Redesigning a Nanobody Against a MoaD/ThiS Family Protein

The target is a MoaD/ThiS family protein from Lutispora, possibly a single domain of it, and the binder is a 120-residue nanobody. All structures and changes in binding described here come from computation, and none has been checked by experiment.

Target sequence: MVKVRFFGMIRMKIKESSLEIEADSVSELLKKLPMMFAEIAPADLKNCIIYVNGTDIVKLKLYGTALKEGDEVQVFSPVAGG

Starting nanobody: DVQLVESGGGLVQPGGSLRLSCAASGDIASFKSLGWYRQAPGKQRELVATIDVLDDEKYADSVKGRFTISRDNAKNTVYLQMNSLRPEDTAVYYCNAESLLAFGRTIDYWGQGTLVTVSS

Co-folded model of the target and the binder:
């Protein structure tokens, strides 16, 4: 199980501050979110900034970054209105 | 650096089919999007199909219902299945990968192209 926390605009769409989800990679995690929450469209996730255990995935393996049990993923939606 | 190598182009008769492949040197699961573009002689390069990290597919109107983009992450390969080919589909086909950079920016990687000729 991976702990997922939401920030910014996407946080406003989801009542829960964090979730536990089974995923082996960042890309798998992102595919599951719209399937679990009708309020989240795939387009909402494409431009989010994503951290794994405090590190931006740009510094890791991008969407292919592996996830393991106990990892924390933070999902930051960009600024509103754009 | 990322290398993309297309294959599967060739000469085919109208109504025929071809399957293009694009082998990537990097992990294709890491890209924001993967796609196929084409350029016919004397024309600008145009989008044919894309598949993004969420498996959302987009197609040019001219190819909808005839072409299908897909990927196999285990093989690091992107495919374009082209059915019901027409002479107007004649072009050099290019594989594209869009990768994240810092601050929400992206960079595109391109293959060398593979020629598809649809002619009697």
């Amino acid at each position: 199980m991976v702990k997922v926390r939401f920030f910014g605009m996407i946080r406003m769409k989801i009542k829960e501050s964090s979730l536990e989800i089974e995923a082996d990679s960042v890309s798998e995690l992102l595919k599951k979110l719209p399937m679990m929450f009708a309020e989240i469209a795939p387009a909402d996730l494409k431009n989010c900034i994503i951290y794994v255990n405090g590190t931006d995935i740009v510094k890791l393996k991008l969407y292919g970054t592996a996830l393991k049990e106990g990892d924390e993923v933070q999902v930051f939606s960009p600024v509103a209105g754009g | 650096d990322v290398q993309l190598v297309e294959s599967g182009g060739g000469l085919v008769q109208p109504g025929g089919s071809l399957r293009l492949s694009c082998a990537a040197s990097g992990d294709i699961a890491s890209f924001k999007s993967l796609g196929w573009y084409r350029q016919a002689p004397g024309k600008q390069r145009e989008l044919v199909a894309t598949i993004d990290v969420l498996d959302d597919e987009k197609y040019a109107d001219s190819v909808k219902g005839r072409f299908t983009i897909s990927r196999d992450n285990a093989k690091n390969t992107v495919y374009l299945q082209m059915n019901s080919l027409r002479p107007e589909d004649t072009a050099v086909y290019y594989c594209n990968a869009e990768s994240l950079l810092a601050f929400g920016r992206t960079i595109d990687y391109w293959g060398q192209g593979t020629l598809v000729t649809v002619s009697s």

Residues are numbered sequentially along each chain, not by an antibody convention. In the starting model, CDR2 lies against the target's helices. Its Val53 touches target Ser27 and Tyr63, and its Leu54 rests on target Leu30, Lys31, Pro42 and Leu45. Around them, binder Asp52 and Asp56 form salt bridges with target Lys46, and binder Asp55 pairs with target Lys31.

In CDR1, Ser30 meets target Leu62, while Lys32 hydrogen-bonds to target Asn47 and lies against Tyr63. From CDR3, Leu100 covers target Ile57, Val58, Leu62 and Tyr63. Each trial alters the parent, meaning the best design so far, and is compared with it.

1. S30R is predicted to weaken binding. The parent's Ser30 sits against target Leu62, but the arginine variant cannot be placed reliably. A long, charged side chain may be hard to fit beside this loop. The change is dropped.

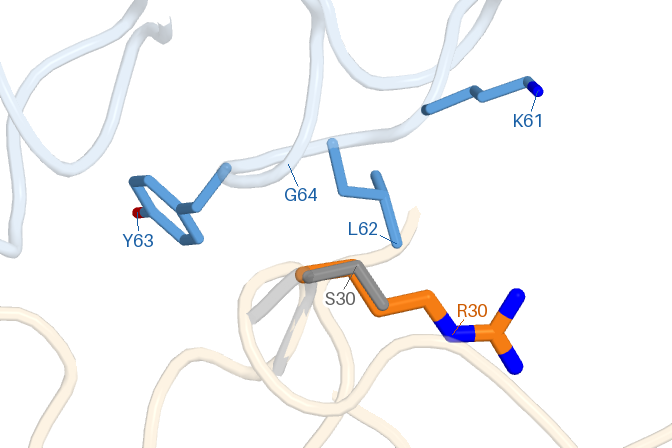
S30R beside target Lys61, Leu62, Tyr63 and Gly64, with the old side chain gray, the new one orange and target residues blue. These views use one predicted model apiece and draw its polar contacts as dashes; a bond that most other predictions lack is treated as absent in the text.

2. S30D+D56N is computed to be strongly unfavorable, and the pair is discarded. It puts a charge at the position next to target Leu62 and removes the one that pairs with target Lys46. Either could be costly, but the modelled complex is too uncertain to show the new contacts.

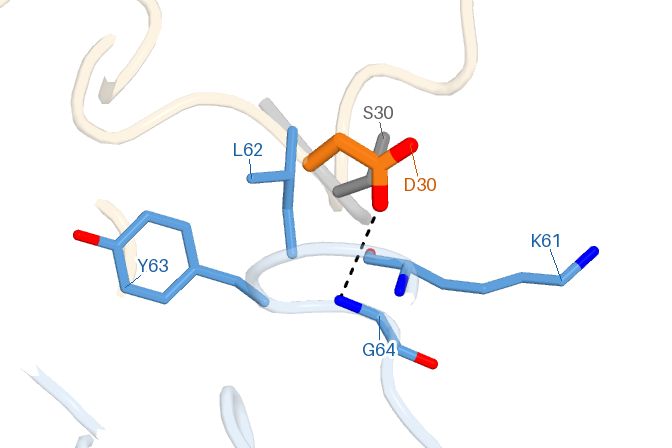
S30D near target Lys61, Leu62, Tyr63 and Gly64.

3. D52F+L101V leaves predicted binding about the same, so the parent stays. Phe52 still lies against target Lys46 but cannot form the aspartate's salt bridge, and binder Val53 loses target Ser27. In CDR3, Val101 only grazes target Val58, as the leucine does. Packing a ring against the lysine may make up for the lost charge pair.

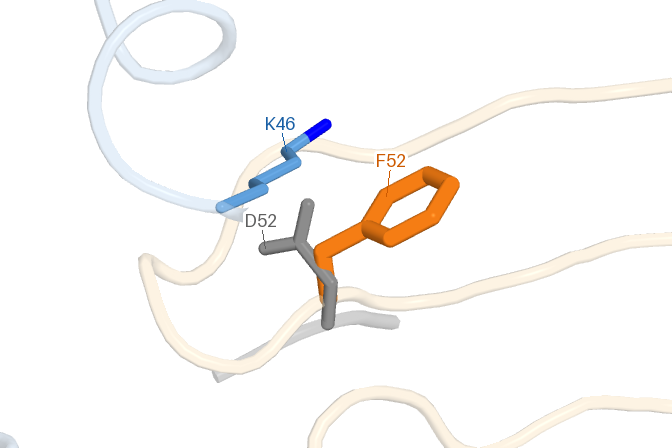
D52F next to target Lys46.

4. V53F+D56E is predicted to strengthen binding and becomes the parent. Phe53 keeps target Tyr63 and trades Ser27 for Leu30 and Lys46, whose nonpolar carbons suit an aromatic ring. Glu56 rests on target Pro42 in place of the earlier salt bridge to Lys46. Elsewhere, binder Ala29 gains a backbone hydrogen bond with target Gly64, and binder Asp55 settles against target Lys31. Fuller packing by the ring is a plausible cause, though the changes arrive together.

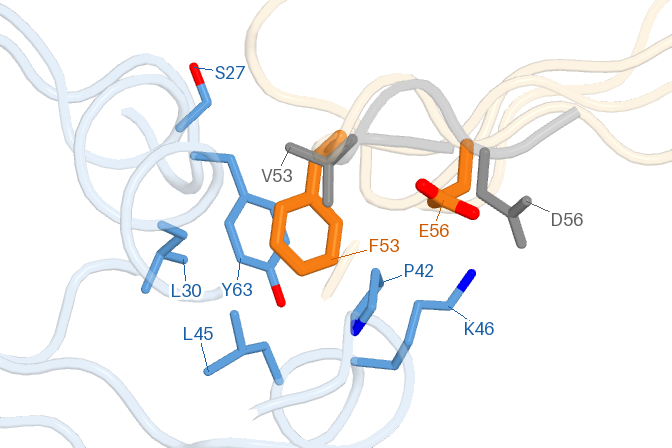
V53F and D56E among target Ser27, Leu30, Pro42, Leu45, Lys46 and Tyr63.

5. A29S+K32S is computed to be unfavorable and is not kept. The parent's Lys32 hydrogen-bonds to target Asn47 and the backbone of Lys46, whereas the short Ser32 retains only the contact with target Tyr63. Position 29 also loses its backbone bond to target Gly64. CDR1 thus gives up polar anchors at both sites.

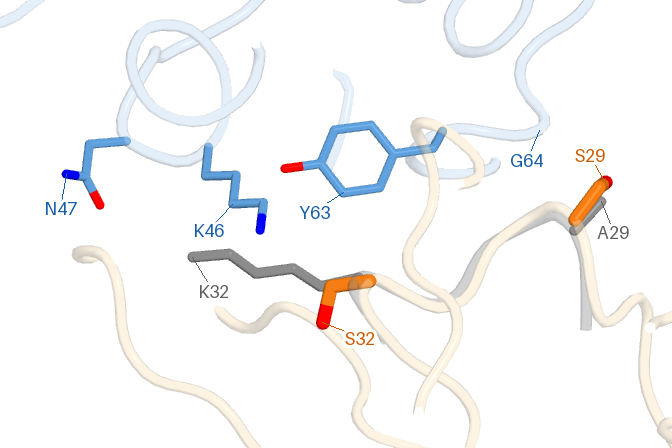
K32S and A29S with target Lys46, Asn47, Tyr63 and Gly64.

6. For D52T+L100V, the prediction is weaker binding, and the parent stands. Thr52 has no lasting contact to replace the salt bridge with target Lys46, although binder Lys32 now leans on that residue. Val100 holds target Val58 and Tyr63 but loses Ile57, suggesting that leucine's extra length helps it span this hydrophobic patch.

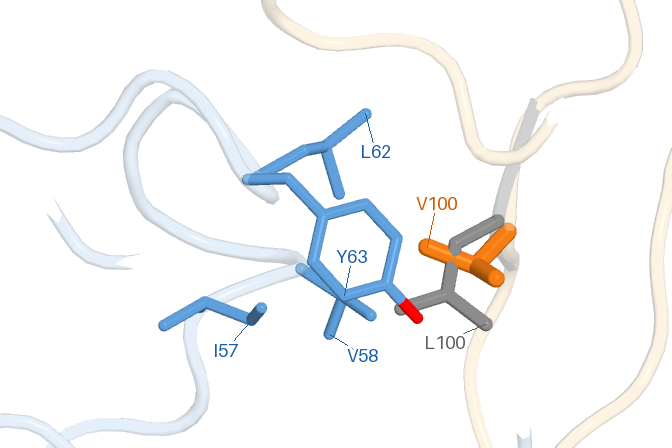
L100V facing target Ile57, Val58, Leu62 and Tyr63.

7. F31S+F53Y is predicted to weaken binding greatly and is set aside. In the parent, Phe31 only brushes target Tyr63, while Phe53 sits against target Leu30, Lys46 and Tyr63. The added hydroxyl may fit poorly there, or Ser31 may leave CDR1 less well supported. With no dependable model of the complex, both ideas remain tentative.

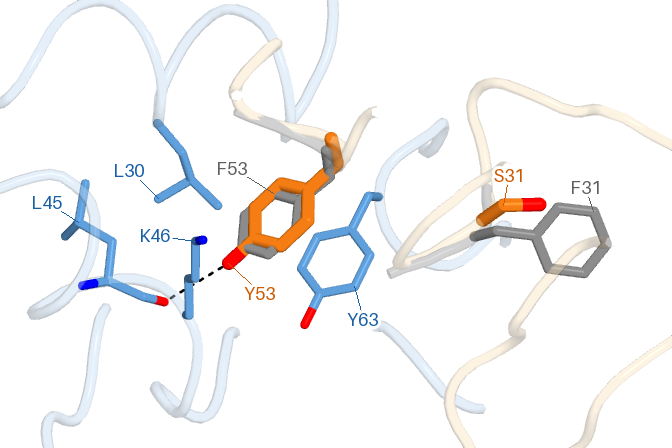
F53Y and F31S with target Leu30, Leu45, Lys46 and Tyr63.

8. G104L is computed to be favorable and is carried forward. Glycine at this CDR3 position makes no persistent contact, whereas leucine reaches target Asn47, Cys48 and Ile49. As the only change, it earns the credit, probably by burying nonpolar surface at the edge of the existing interface.

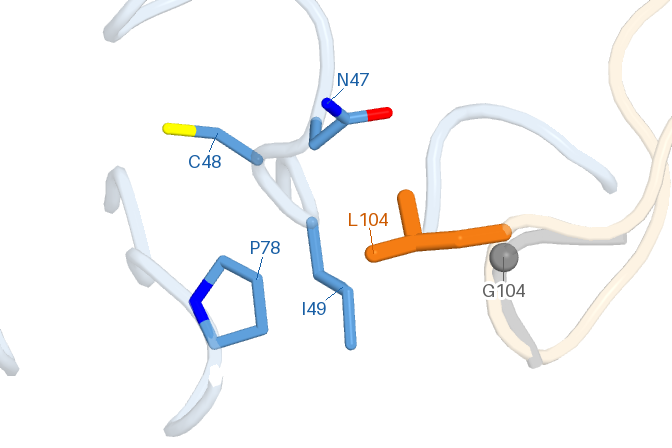
G104L beside target Asn47, Cys48, Ile49 and Pro78.

9. F31A+L101K proves strongly unfavorable in the computation and is dropped. Old and new residues alike barely reach the target, position 31 near its Tyr63 and position 101 near its Val58. The differences lie elsewhere: binder Leu100 exchanges target Ile57 for Leu62, and binder Leu104 loses target Cys48. The changes may act through loop shape, since their direct contacts do not explain the result.

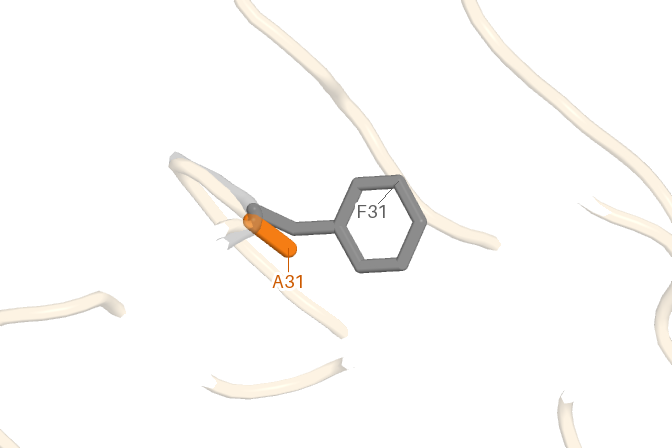
F31A, with no target residue close enough to be drawn.

10. K32R+D52P is expected to weaken binding sharply, so the parent remains. Arg32 keeps the hydrogen bond to the backbone of target Lys46, but loses Asn47 and brings its positive charge near that of Lys46. Pro52 removes a salt bridge to the same lysine and may distort CDR2. Consistent with this, binder Phe53 and Leu54 lose target Lys46, with Leu54 shifting to target Leu45, and binder Asp55 no longer pairs with target Lys31.

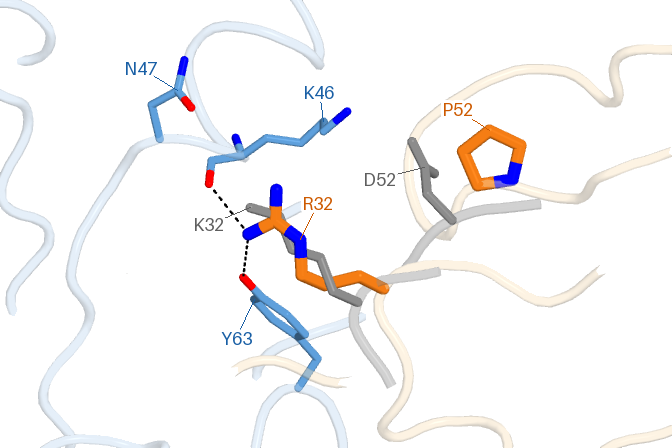
K32R and D52P around target Lys46, Asn47 and Tyr63.

11. S30Q+F53N is computed to be highly unfavorable and is not retained. In this parent, Ser30 hydrogen-bonds to the backbones of target Lys61 and Tyr63; Gln30 keeps only the packing against target Leu62. The smaller, polar Asn53 touches target Tyr63 but not Leu30 or Lys46. Binder Leu54, Leu100 and Leu104 also shed contacts, suggesting a looser fit throughout.

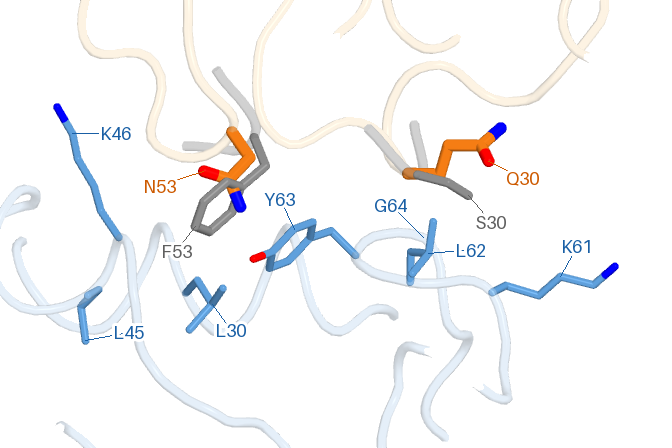
F53N and S30Q with target Leu30, Leu45, Lys46 and the Lys61 to Gly64 loop.

12. With E56V+L101H, binding is predicted to weaken, and the pair is dropped. Val56 still meets target Pro42 but removes a negative charge near target Lys46. His101, like the leucine, hardly touches target Val58. Indirect effects may matter more, as binder Leu104 loses target Asn47 and Cys48, and binder Leu54 loses target Lys46.

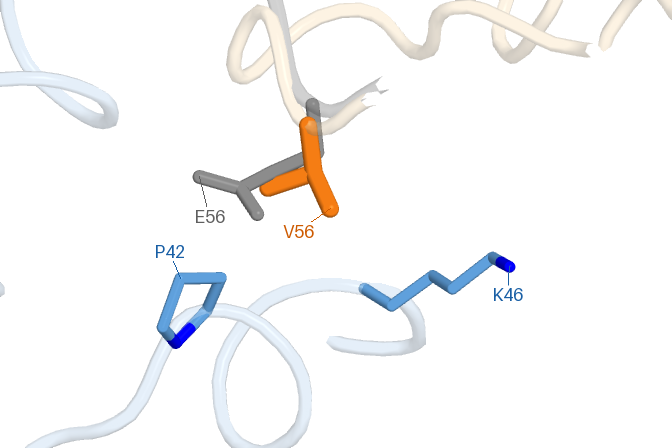
E56V near target Pro42 and Lys46.

13. A29S alone is computed to be roughly neutral and is not adopted. The backbone hydrogen bond to target Gly64 survives, though binder Leu104 loses target Cys48. This points to K32S as the likelier cause of the predicted weakening in trial 5, allowing for the different parent.

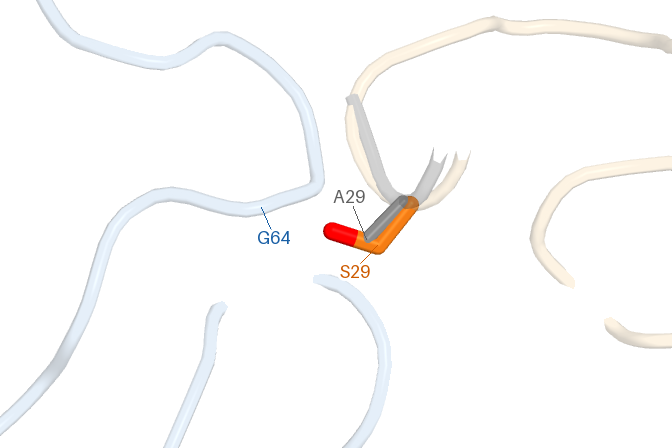
A29S next to target Gly64.

14. F31Y+F53V is predicted to weaken binding, leaving the parent in place. Tyr31 is as marginal a contact for target Tyr63 as the phenylalanine. Val53 returns to target Ser27 and Tyr63, giving up Leu30 and Lys46. Binder Lys32 and Asp52 now pack against target Lys46, apparently without compensating. The result supports a role for the ring at 53, though it does not isolate it.

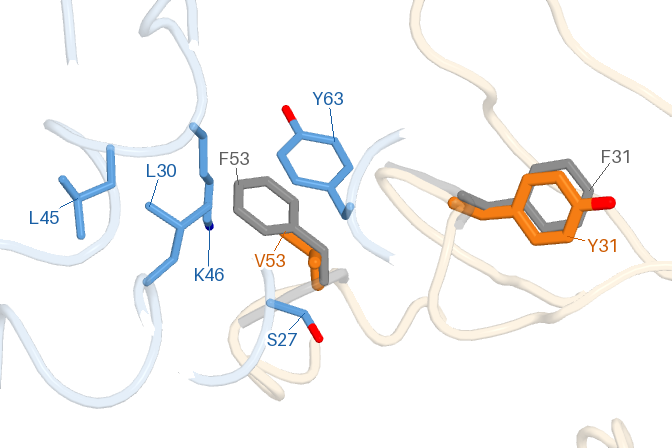
F53V and F31Y with target Ser27, Leu30, Leu45, Lys46 and Tyr63.

15. S30G+F31M is computed to be favorable and gives the new parent. Gly30 keeps the backbone hydrogen bond with target Tyr63 while losing the serine's contacts with Lys61 and Leu62. Met31, like Phe31, only skims target Tyr63. Binder Glu56 gains a salt bridge to target Lys46, although binder Lys58 also approaches that like charge. A more flexible CDR1 may let the nanobody seat better, but the local contacts do not explain the gain, and neither change can be credited alone.

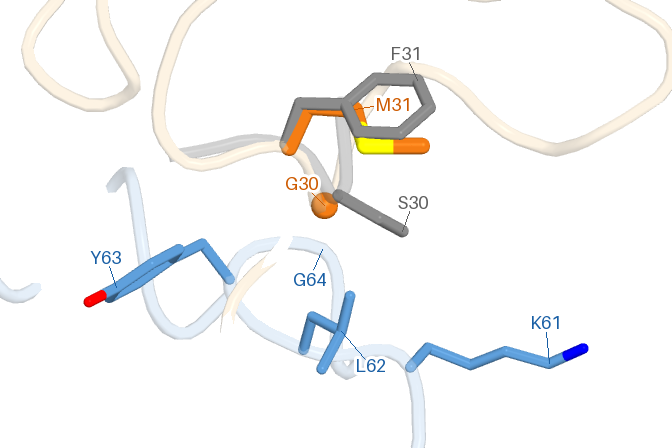
S30G and F31M beside target Lys61, Leu62, Tyr63 and Gly64.

16. F103G+D108N makes little difference to predicted binding, and the parent is kept. Neither original residue holds a steady contact with the target. Gly103 just grazes target Val58, Asn108 stays clear, and binder Leu104 adds target Pro78. These two CDR3 side chains appear to contribute little.

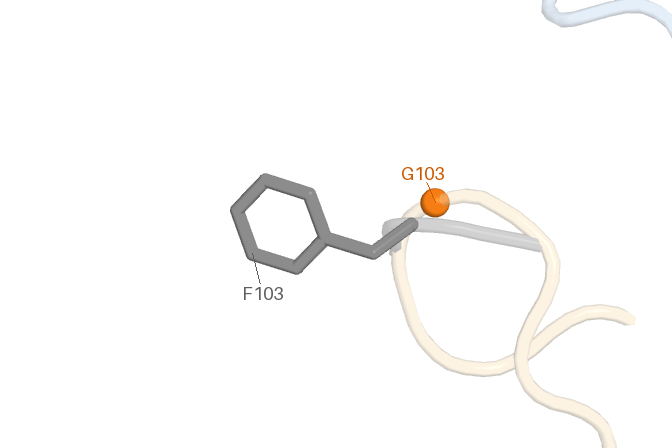
F103G, with no target residue near enough to be shown.

17. A29I+D55Y is computed to be unfavorable and is discarded. Ile29 packs against target Gly64, which the alanine only brushes in this parent. Tyr55, however, scarcely reaches target Lys31, where the aspartate both packs and forms a salt bridge. Binder Leu104 also trades target Cys48 for Pro78. The lost charge pair is a likely contributor.

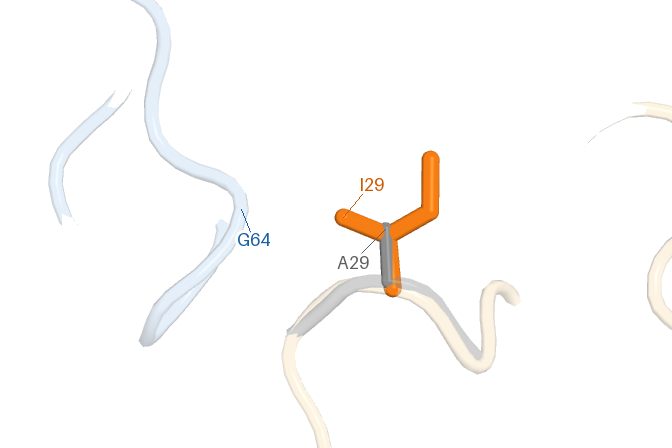
A29I against target Gly64.

18. K32E+L101Y is predicted to weaken binding markedly and is not kept. Glu32 hydrogen-bonds to target Tyr63 but loses the bond to the backbone of target Lys46, plausibly because a carboxylate cannot donate to a backbone carbonyl. Tyr101 remains peripheral to target Val58. Although binder Phe103 gains target Ile49, the binder also loses its links from Gly30 to target Tyr63, Glu56 to target Lys46 and Leu100 to target Ile57.

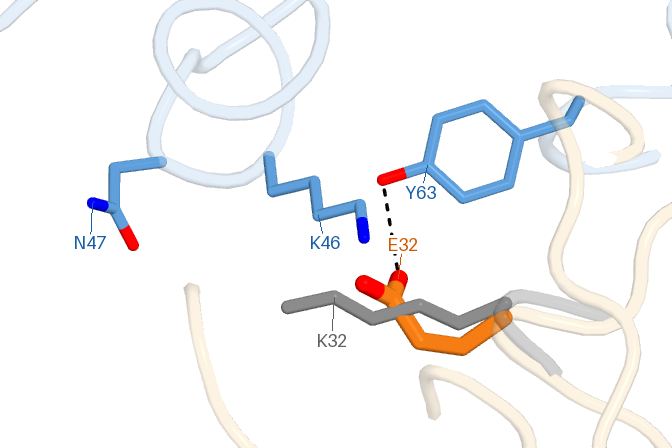
K32E with target Lys46, Asn47 and Tyr63.

The best design overall comes from trial 15 and carries S30G+F31M+V53F+D56E+G104L. It is predicted to bind far more strongly than the starting nanobody, and its interface is modelled with confidence.

Final nanobody: DVQLVESGGGLVQPGGSLRLSCAASGDIAGMKSLGWYRQAPGKQRELVATIDFLDEEKYADSVKGRFTISRDNAKNTVYLQMNSLRPEDTAVYYCNAESLLAFLRTIDYWGQGTLVTVSS

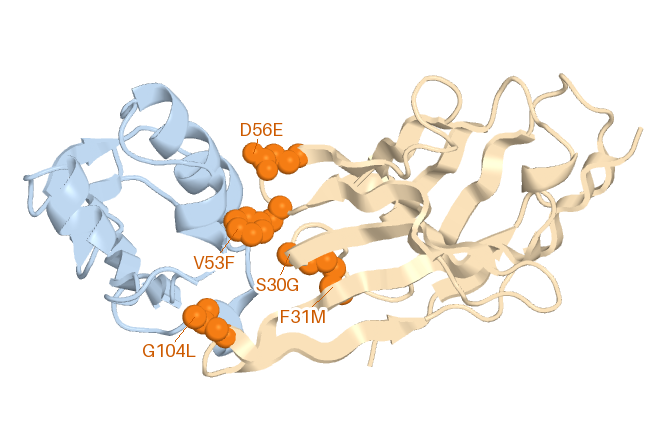
The final complex, with the target pale blue, the binder pale orange and side chains that differ from the start as orange spheres.

Against this target, the predictions favor a hydrophobic center with acidic residues around it. In CDR2, they favor phenylalanine at 53 against target Leu30, Lys46 and Tyr63, with Leu54 covering the neighboring helical surface. In CDR3, they favor leucine at 100 for target Ile57, Val58 and Tyr63, and leucine at 104 for target Asn47, Cys48 and Ile49, the one gain traced to a single change. Binder Asp55 complements target Lys31, while binder Asp52 and Glu56 complement target Lys46, although a variant with phenylalanine at 52 is computed to do about as well. In CDR1, the predictions favor a small residue at 30, whose backbone bonds to target Tyr63, and lysine at 32 to reach the backbone of target Lys46.

They disfavor long or charged side chains at binder position 30, replacing Lys32 or Phe53, shortening Leu100, and removing the acids at 55 and 56. Very small residues at 31 and charged or aromatic ones at 101 also accompany weaker predicted binding, despite barely meeting the target. Most of these cautions rest on paired changes, so they are less certain for any one position.